# A minibinder against the Caulobacter vibrioides UPF0260 protein CCNA_03385

Target sequence: MTPRKPFWQTKTLAEMTVPEWESLCDGCGLCCLVRFEDEDTGEIIPTRVHCQLFDERLCRCKDYPNRKKTVPDCIKLTPYNIEDLEWMPPSCAYRRLHEGKDLPLWHPLVTGDPESTHKAGVSIRNQTVSELSFKDAEDAMDFVATDLMRDRGDDLYEPEEG

Starting binder, 85 residues: RLRRVGPMSPRRRERGMINFVTNQYRQARARSPDLSDEELIRLLLDAIVRQEIGFQGGKLSAEEVARFRALVLATLRRAAREDRQ

Modelled complex:
């Protein structure tokens, strides 16, 4: 008996239900980072500075349901309000599926392990500082982390290592 | 010169939605090469509108749904014309 293909291999992003869409998030935390754009080249330059509502230890939003009260410009990602998928990290499931690629081998839906993104070293868990740590918002430029835009989507996954 | 990336403007959001819909048409056509343009557009339009209604938790007015549907339909028709070239 051949198993049925998973929804991310048979559906486009536009065909997914809301629960299917939300399950694609790998929990990497990269979309919660302060970013800069180089006005001359258009390059997006991430930092290891996180949004005030981001819990760096749990690697997730502290108050997702009420986030707009504290961060009015926060955007719930949906297929219809993703402005620039190139702004997303290359490993992001939403970007990869939009580009016609499969989920990374380390993705929790692939591995069955909710921790696999962190074990693969892809997430920013415990690697960031809060934007509230700065008196001047431009000081976040001291924390530029261009390595975060490296494409980790094709990395092998070795779940148990010595 | 570096500037902090800010929140998405309504115009940028609409542009992003248009790009997304166009890409979804191209991917769906690749998976279903034998469907007519009209049938593929109808299937995608229904799916995209249903999904948006779901993401908004049923809080869209009938006018908002109609406006969104019209924008998506126009985008799909443009994508279909460009795909045939």
């Amino acid at each position: 008996m051949t198993p049925r293909k998973p929804f991310w291999q048979t559906k486009t992003l536009a065909e997914m239900t809301v629960p299917e869409w939300e399950s694609l998030c790998d929990g990497c935390g990269l979309c919660c980072l302060v970013r800069f754009e180089d006005e001359d080249t258009g390059e997006i330059i991430p930092t290891r500075v996180h949004c005030q509502l981001f819990d760096e230890r749990l690697c997730r939003c502290k108050d997702y349901p009420n986030r707009k009260k504290t961060v009015p410009d926060c955007i719930k990602l949906t297929p219809y309000n993703i402005e620039d998928l190139e702004w997303m990290p290359p490993s992001c499931a939403y970007r990869r599926l939009h580009e016609g690629k499969d989920l990374p081998l380390w993705h929790p839906l692939v591995t069955g392990d909710p921790e696999s993104t962190h074990k693969a070293g892809v997430s920013i868990r415990n690697q960031t500082v809060s934007e509230l740590s700065f008196k001047d918002a431009e000081d976040a430029m001291d924390f530029v982390a261009t390595d975060l835009m490296r494409d980790r989507g094709d990395d092998l996954y070795e779940p148990e290592e010595g | 010169r570096l500037r902090r990336v800010g929140p998405m403007s309504p115009r940028r959001r609409e542009r992003g939605m248009i790009n997304f819909v166009t890409n979804q048409y191209r991917q769906a056509r690749a998976r279903s090469p034998d469907l007519s343009d009209e049938e593929l557009i109808r299937l995608l339009l229904d799916a995209i509108v249903r999904q948006e209604i779901g993401f908004q938790g049923g809080k869209l007015s009938a006018e908002e749904v109609a406006r969104f549907r019209a924008l998506v339909l126009a985008t799909l028709r443009r994508a279909a014309r460009e795909d045939r070239q």

The site had two main parts. The binder's N-terminal strand paired with the target's Arg35–Glu39 segment, placing arginines beside acidic side chains. Its first two helices lay against a patch formed by target Leu13, Ala14, Trp21, Pro79 and Tyr80, with His98 to one side.

All structures and binding outcomes here were computed, not measured. Each variant was made from, and compared with, the best design so far, called the incumbent.

1. R3H left predicted affinity at the incumbent's level. In the binder's strand, Arg3 had made a backbone hydrogen bond and a salt bridge with target Glu37. Histidine kept the backbone pairing and gave up the salt bridge, but hydrogen-bonded to target Glu39, while binder Arg12 paired with Glu37. The exchanges apparently balanced, and the swap was not kept.

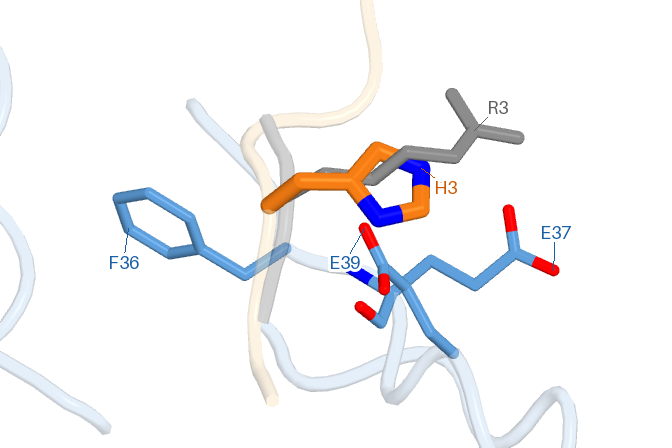
R3H beside target Phe36, Glu37 and Glu39, with the old side chain gray, the new one orange and target residues blue. The close-ups each come from a single predicted structure, whose polar contacts are dashed; the discussion ignores those that don't recur across predictions.

2. Once N23F was made, the binder was predicted to grip more loosely than the incumbent. Asn23, in the binder's first helix, had rested against target His98. The variant could not be placed reliably, so a poor fit for the large ring was only an inference.

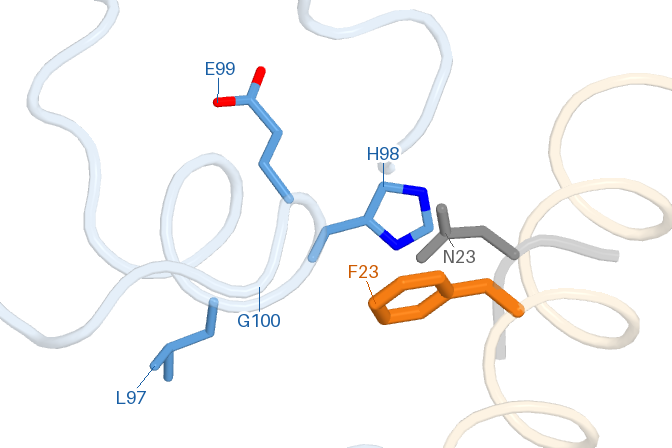
N23F with target Leu97, His98, Glu99 and Gly100.

3. For G16S, computed binding was on a par with the incumbent. Gly16 in the binder's first helix had only grazed target Glu83, whereas serine hydrogen-bonded to target Asp84 and the Tyr80 backbone. Binder Gln51 meanwhile lost its hold on target Ala14, which may have offset the new bonds.

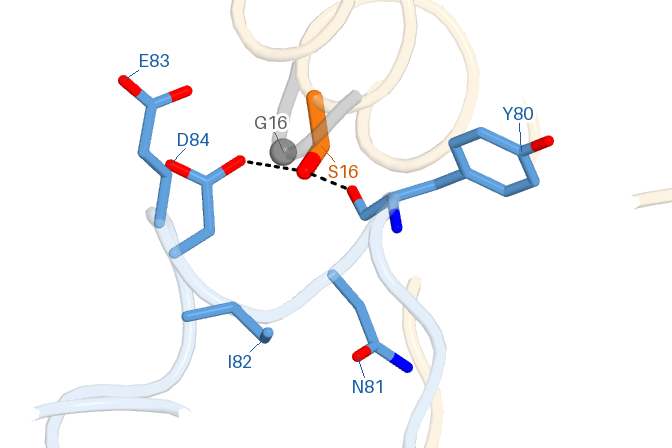
G16S with the target segment from Tyr80 to Asp84.

4. The prediction for R3I was, in short, no likely change. Isoleucine could not form the salt bridge to target Glu37, but preserved the backbone bond and still lay against target Glu39. As with histidine, strand pairing seemed to matter more here than charge.

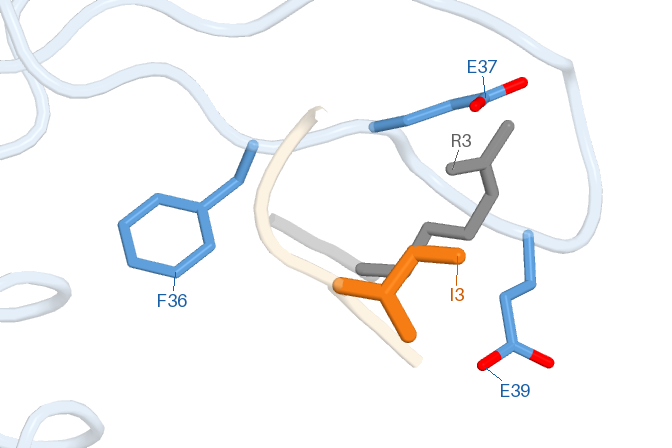
R3I with target Phe36, Glu37 and Glu39.

5. Against the incumbent, R31I/Q51W ranked lower for predicted binding. Binder Arg31 had bonded to the backbone of target Thr10. Gln51, in the binder's second helix, had hydrogen-bonded to target Tyr80 and the backbone of Leu13, Ala14 and Met16. Neither replacement could be expected to reproduce those bonds, but no dependable pose emerged and the two effects could not be separated.

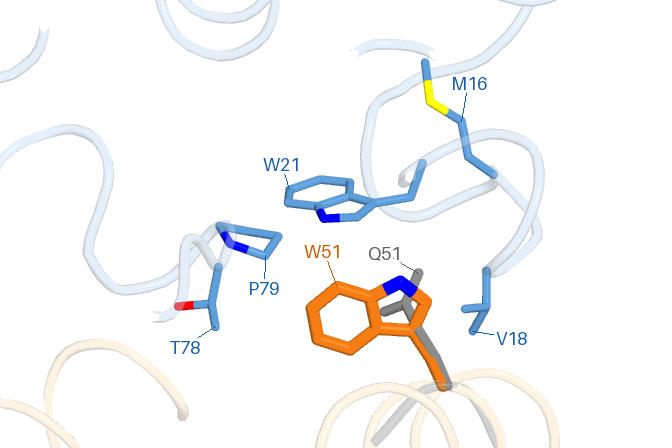
Q51W, with the old binder laid onto the new pose, among target Met16, Val18, Trp21, Thr78 and Pro79.

6. With R4M/R13L/Q51Y, predicted affinity fell below the incumbent's. Binder Arg4 had lain against target Val34 and Phe36 and formed a salt bridge with Glu131, while binder Arg13 had touched target Asn81. The swaps removed both charges along with the Gln51 amide. Any of these losses could have contributed, and the new contacts were uncertain.

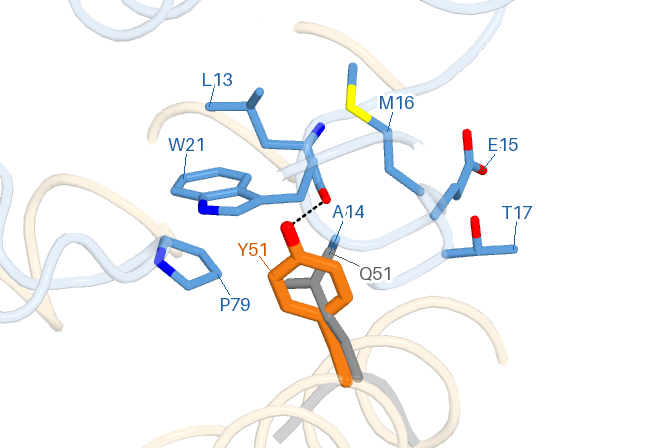
Q51Y with target Leu13 through Thr17, Trp21 and Pro79.

7. V5M/Q24I loosened the modelled grip relative to the incumbent. Binder Val5, just past the strand, had paired with the backbone of target Arg35. Binder Gln24 had hydrogen-bonded to target Thr12 and the backbone of Leu13 and Ala14. An isoleucine side chain cannot make such bonds, a plausible cost, although the accompanying swap and an unresolved pose left the cause open.

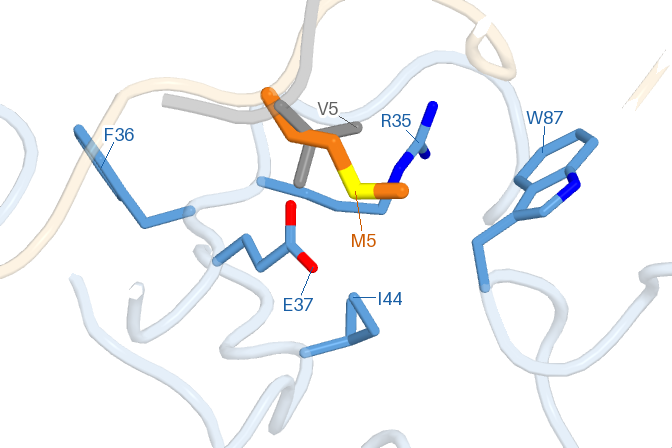
V5M with target Arg35, Phe36, Glu37, Ile44 and Trp87.

8. For V5E/R13T/G16Y, the computed result was parity with the incumbent. The swaps replaced the valine lying against target Arg35 and Phe36, the arginine against Asn81 and the glycine near Glu83. No trustworthy arrangement was obtained, so contacts could not explain the tolerance. The starting design remained the incumbent.

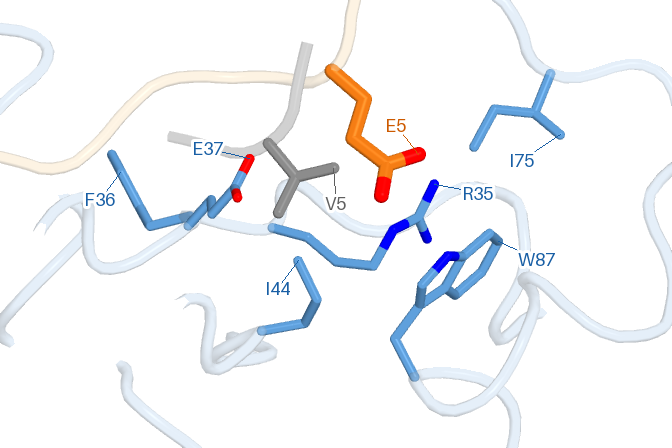
V5E with target Arg35, Phe36, Glu37, Ile44, Ile75 and Trp87.

9. The prediction for Q51F/G54I was that binding would likely worsen. Both swaps lay in the binder's second helix, where Gly54 had only brushed target Val18. Phenylalanine removed the amide that bonded to the target backbone, and isoleucine added bulk nearby. Lost bonds or crowding could have been responsible, but the model was too uncertain to tell.

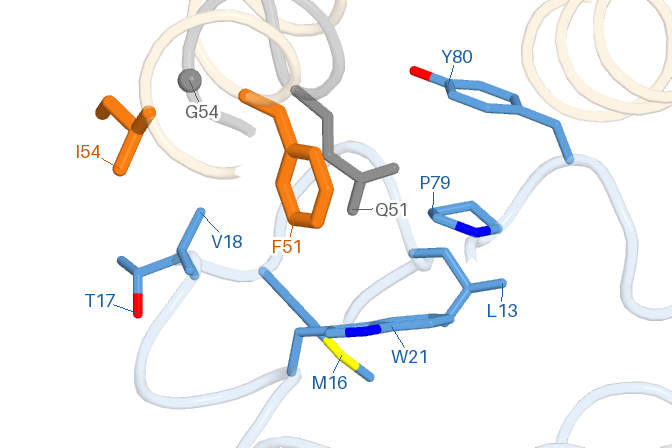
Q51F/G54I with target Leu13, Met16, Thr17, Val18, Trp21, Pro79 and Tyr80.

10. R4P/M8G/Q27L ranked about level with the incumbent for predicted binding. Proline kept contact with target Phe36 but lost Val34 and the Glu131 salt bridge. Glycine traded methionine's packing against target Asn81 and Glu83 for a backbone bond to Glu83. Leucine lost the glutamine's bond to the target His98 backbone. These contacts appeared replaceable, perhaps helped by a new salt bridge from binder Arg1 to target Glu138.

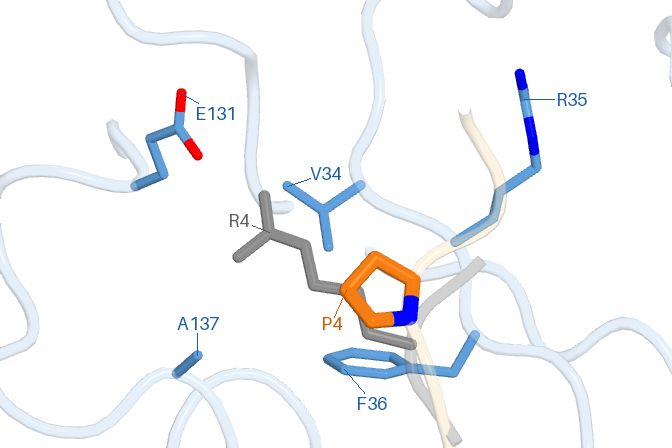
R4P with target Val34, Arg35, Phe36, Glu131 and Ala137.

11. N23T retained the incumbent's predicted affinity and was not adopted. Threonine rested against target His98 as asparagine had. Set beside the phenylalanine result, this suggested that a small polar residue suited the position better than a large ring.

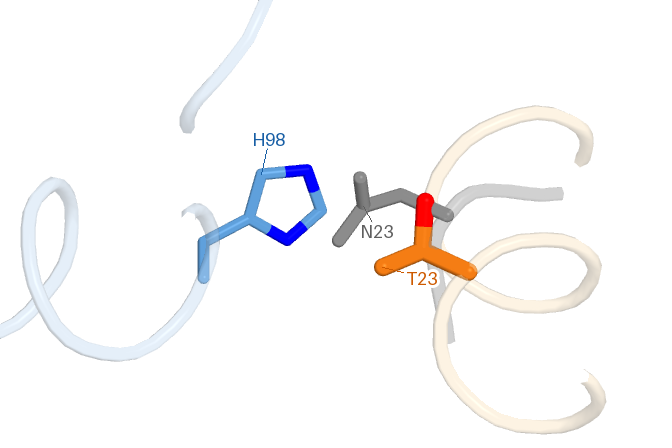
N23T with target His98.

12. Once N23Q/Q51Y was made, the binder was expected to hold more loosely than the incumbent. Glutamine lengthened the side chain facing target His98, and tyrosine replaced the amide directed at the target backbone. The pose was unreliable. Every aromatic swap at binder position 51 had accompanied a loss, which implicated that position, although none was made alone.

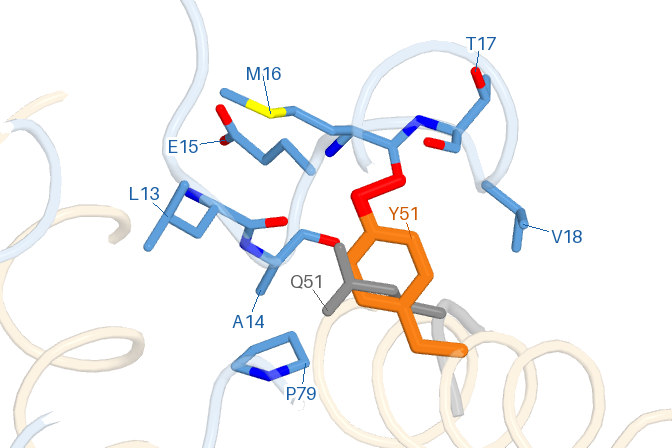
Q51Y with target Leu13 through Val18 and Pro79.

13. For I48K, computed binding showed a loss relative to the incumbent. Ile48, in the binder's second helix, had sat against target Ala14 and Tyr80, with its backbone bonded to the tyrosine. Putting a charge in this largely nonpolar contact was probably unfavorable, though the lysine's position could not be established.

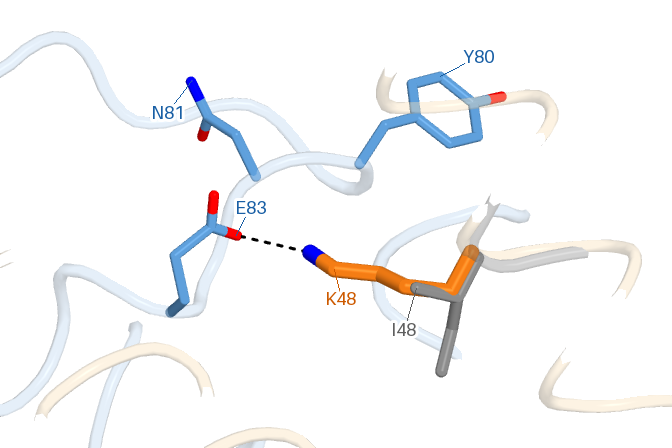
I48K, with the old binder laid onto the new pose, near target Tyr80, Asn81 and Glu83.

14. G57K, in brief, was predicted to bind better, and it became the incumbent. Neither residue at this binder loop position made lasting contact with the target. Elsewhere, binder Arg13 gained packing against target Tyr80, binder Glu52 hydrogen-bonded to that tyrosine, and binder Arg31 bonded to the target Lys11 backbone. The benefit was presumably indirect, perhaps from a less flexible loop or added positive charge near an acidic target.

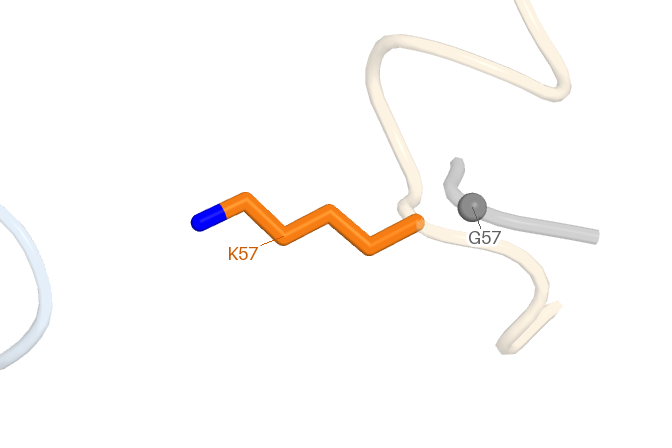
G57K, with no target residue close enough to be drawn.

15. Compared with the new incumbent, G16Y ranked about equally for predicted binding. Where glycine had skimmed target Tyr80, the ring reached Ile82, Asp84 and Leu85. However, binder Arg13 lost contact with target Tyr80, and binder Phe20 with target Ala14. As with serine, extra contacts at this position brought no net advantage, and glycine stayed.

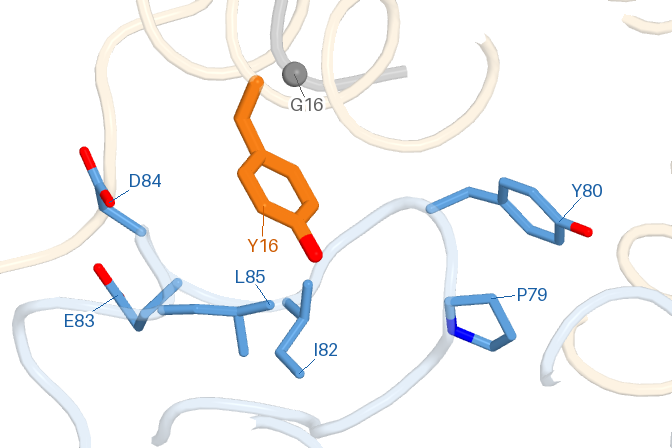
G16Y with target Pro79, Tyr80 and Ile82 through Leu85.

16. A28R/F55M/G58R greatly improved predicted affinity, and all three swaps were carried forward. Binder Ala28 had scarcely reached target Thr12, whereas arginine lay against it and formed a salt bridge with target Glu15. Methionine kept the phenylalanine's contacts with target Trp21 and Pro79 but not Val18. Arg58, in the binder's loop, found no stable partner. The salt bridge was an attractive explanation, but no variant isolated it.

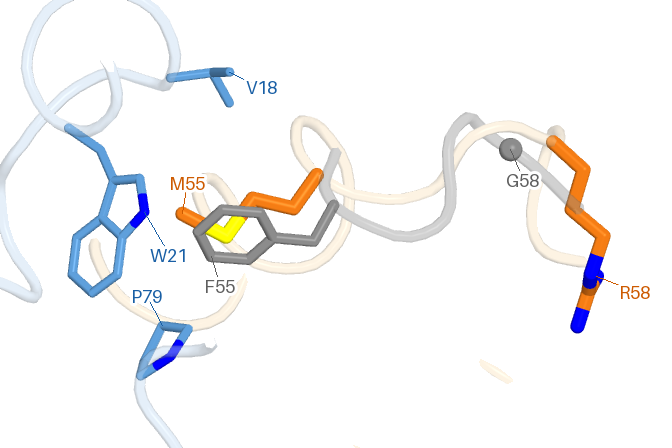
F55M/G58R with target Val18, Trp21 and Pro79.

17. With P10G/D83A, the modelled grip was about as tight as the incumbent's. These positions, in the binder's first and third helices, had no persistent target contact before or after. Shifts elsewhere, including a salt bridge from binder Arg1 to target Asp38, made no evident difference, and neither swap was kept.

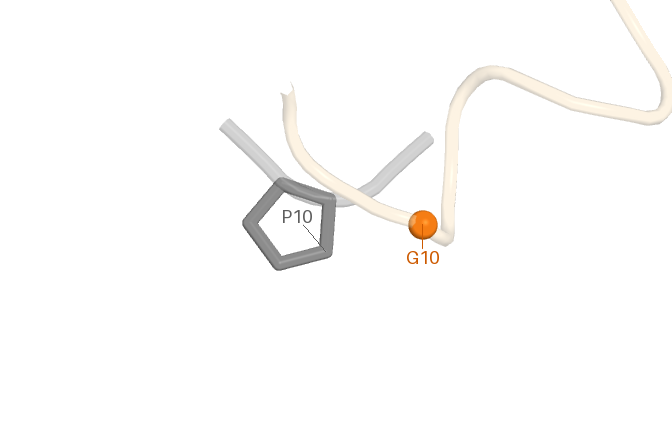
P10G, with no target residue close enough to be drawn.

18. For I48V/L71E, the computed result was a slight gain, and this variant became the incumbent. Valine only grazed target Ala14 and Tyr80, but unlike lysine it kept the position nonpolar. Position 71, in the binder's third helix, made no steady contact in either form. Binder Arg28 exchanged packing against target Thr12 for a bond to the Thr10 backbone, and binder Phe68 left target Tyr80. The contacts did not clearly explain the gain.

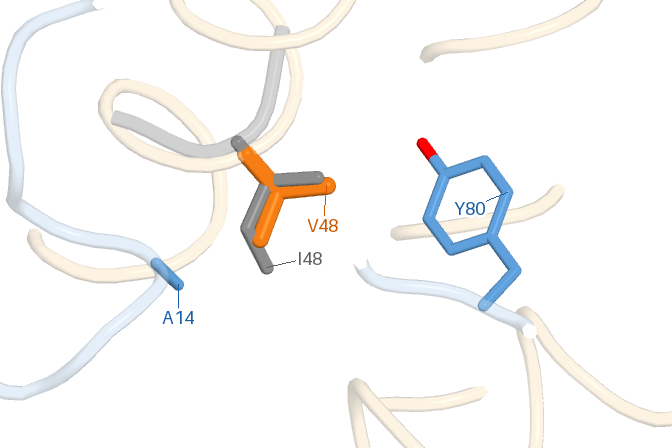
I48V with target Ala14 and Tyr80.

The best design carried A28R/I48V/F55M/G57K/G58R/L71E. It was predicted to bind far better than the start, with a confidently modelled interface.

Final sequence: RLRRVGPMSPRRRERGMINFVTNQYRQRRARSPDLSDEELIRLLLDAVVRQEIGMQKRKLSAEEVARFRAEVLATLRRAAREDRQ

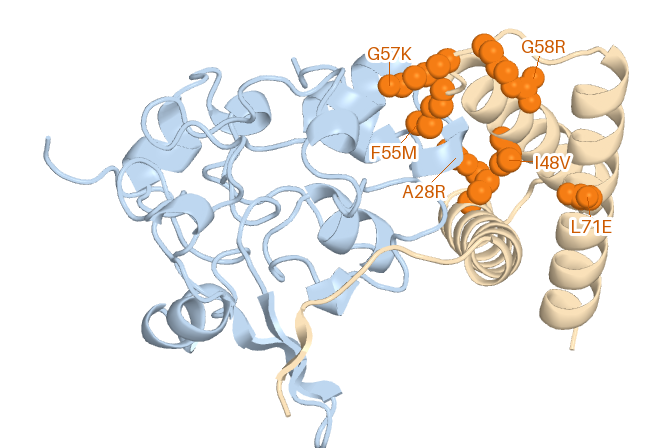
The final complex, with the target pale blue, the binder pale orange and side chains that differ from the start as orange spheres.

The predictions favored a binder whose N-terminal backbone paired with target Glu37 and Glu39, with binder Leu2 against target Phe36, Ile45 and Met141, and some freedom of side chain at binder positions 3 and 4. On the helical face, they favored nonpolar binder residues, Met17, Phe20 and Met55, over the target patch around Trp21, Pro79 and Tyr80. Alongside these, the amides of binder Gln24 and Gln51 bonded to the target backbone between Leu13 and Met16. Lysine at binder position 57 was favored on its own, while Arg28 facing target Glu15 was favored as part of a set with binder Met55 and Arg58.

The predictions also favored keeping a small polar residue at binder position 23 and an aliphatic one at 48, and argued against phenylalanine at the former and lysine at the latter. Less certainly, because other swaps came with them, they argued against aromatic residues at 51 and isoleucine at 24.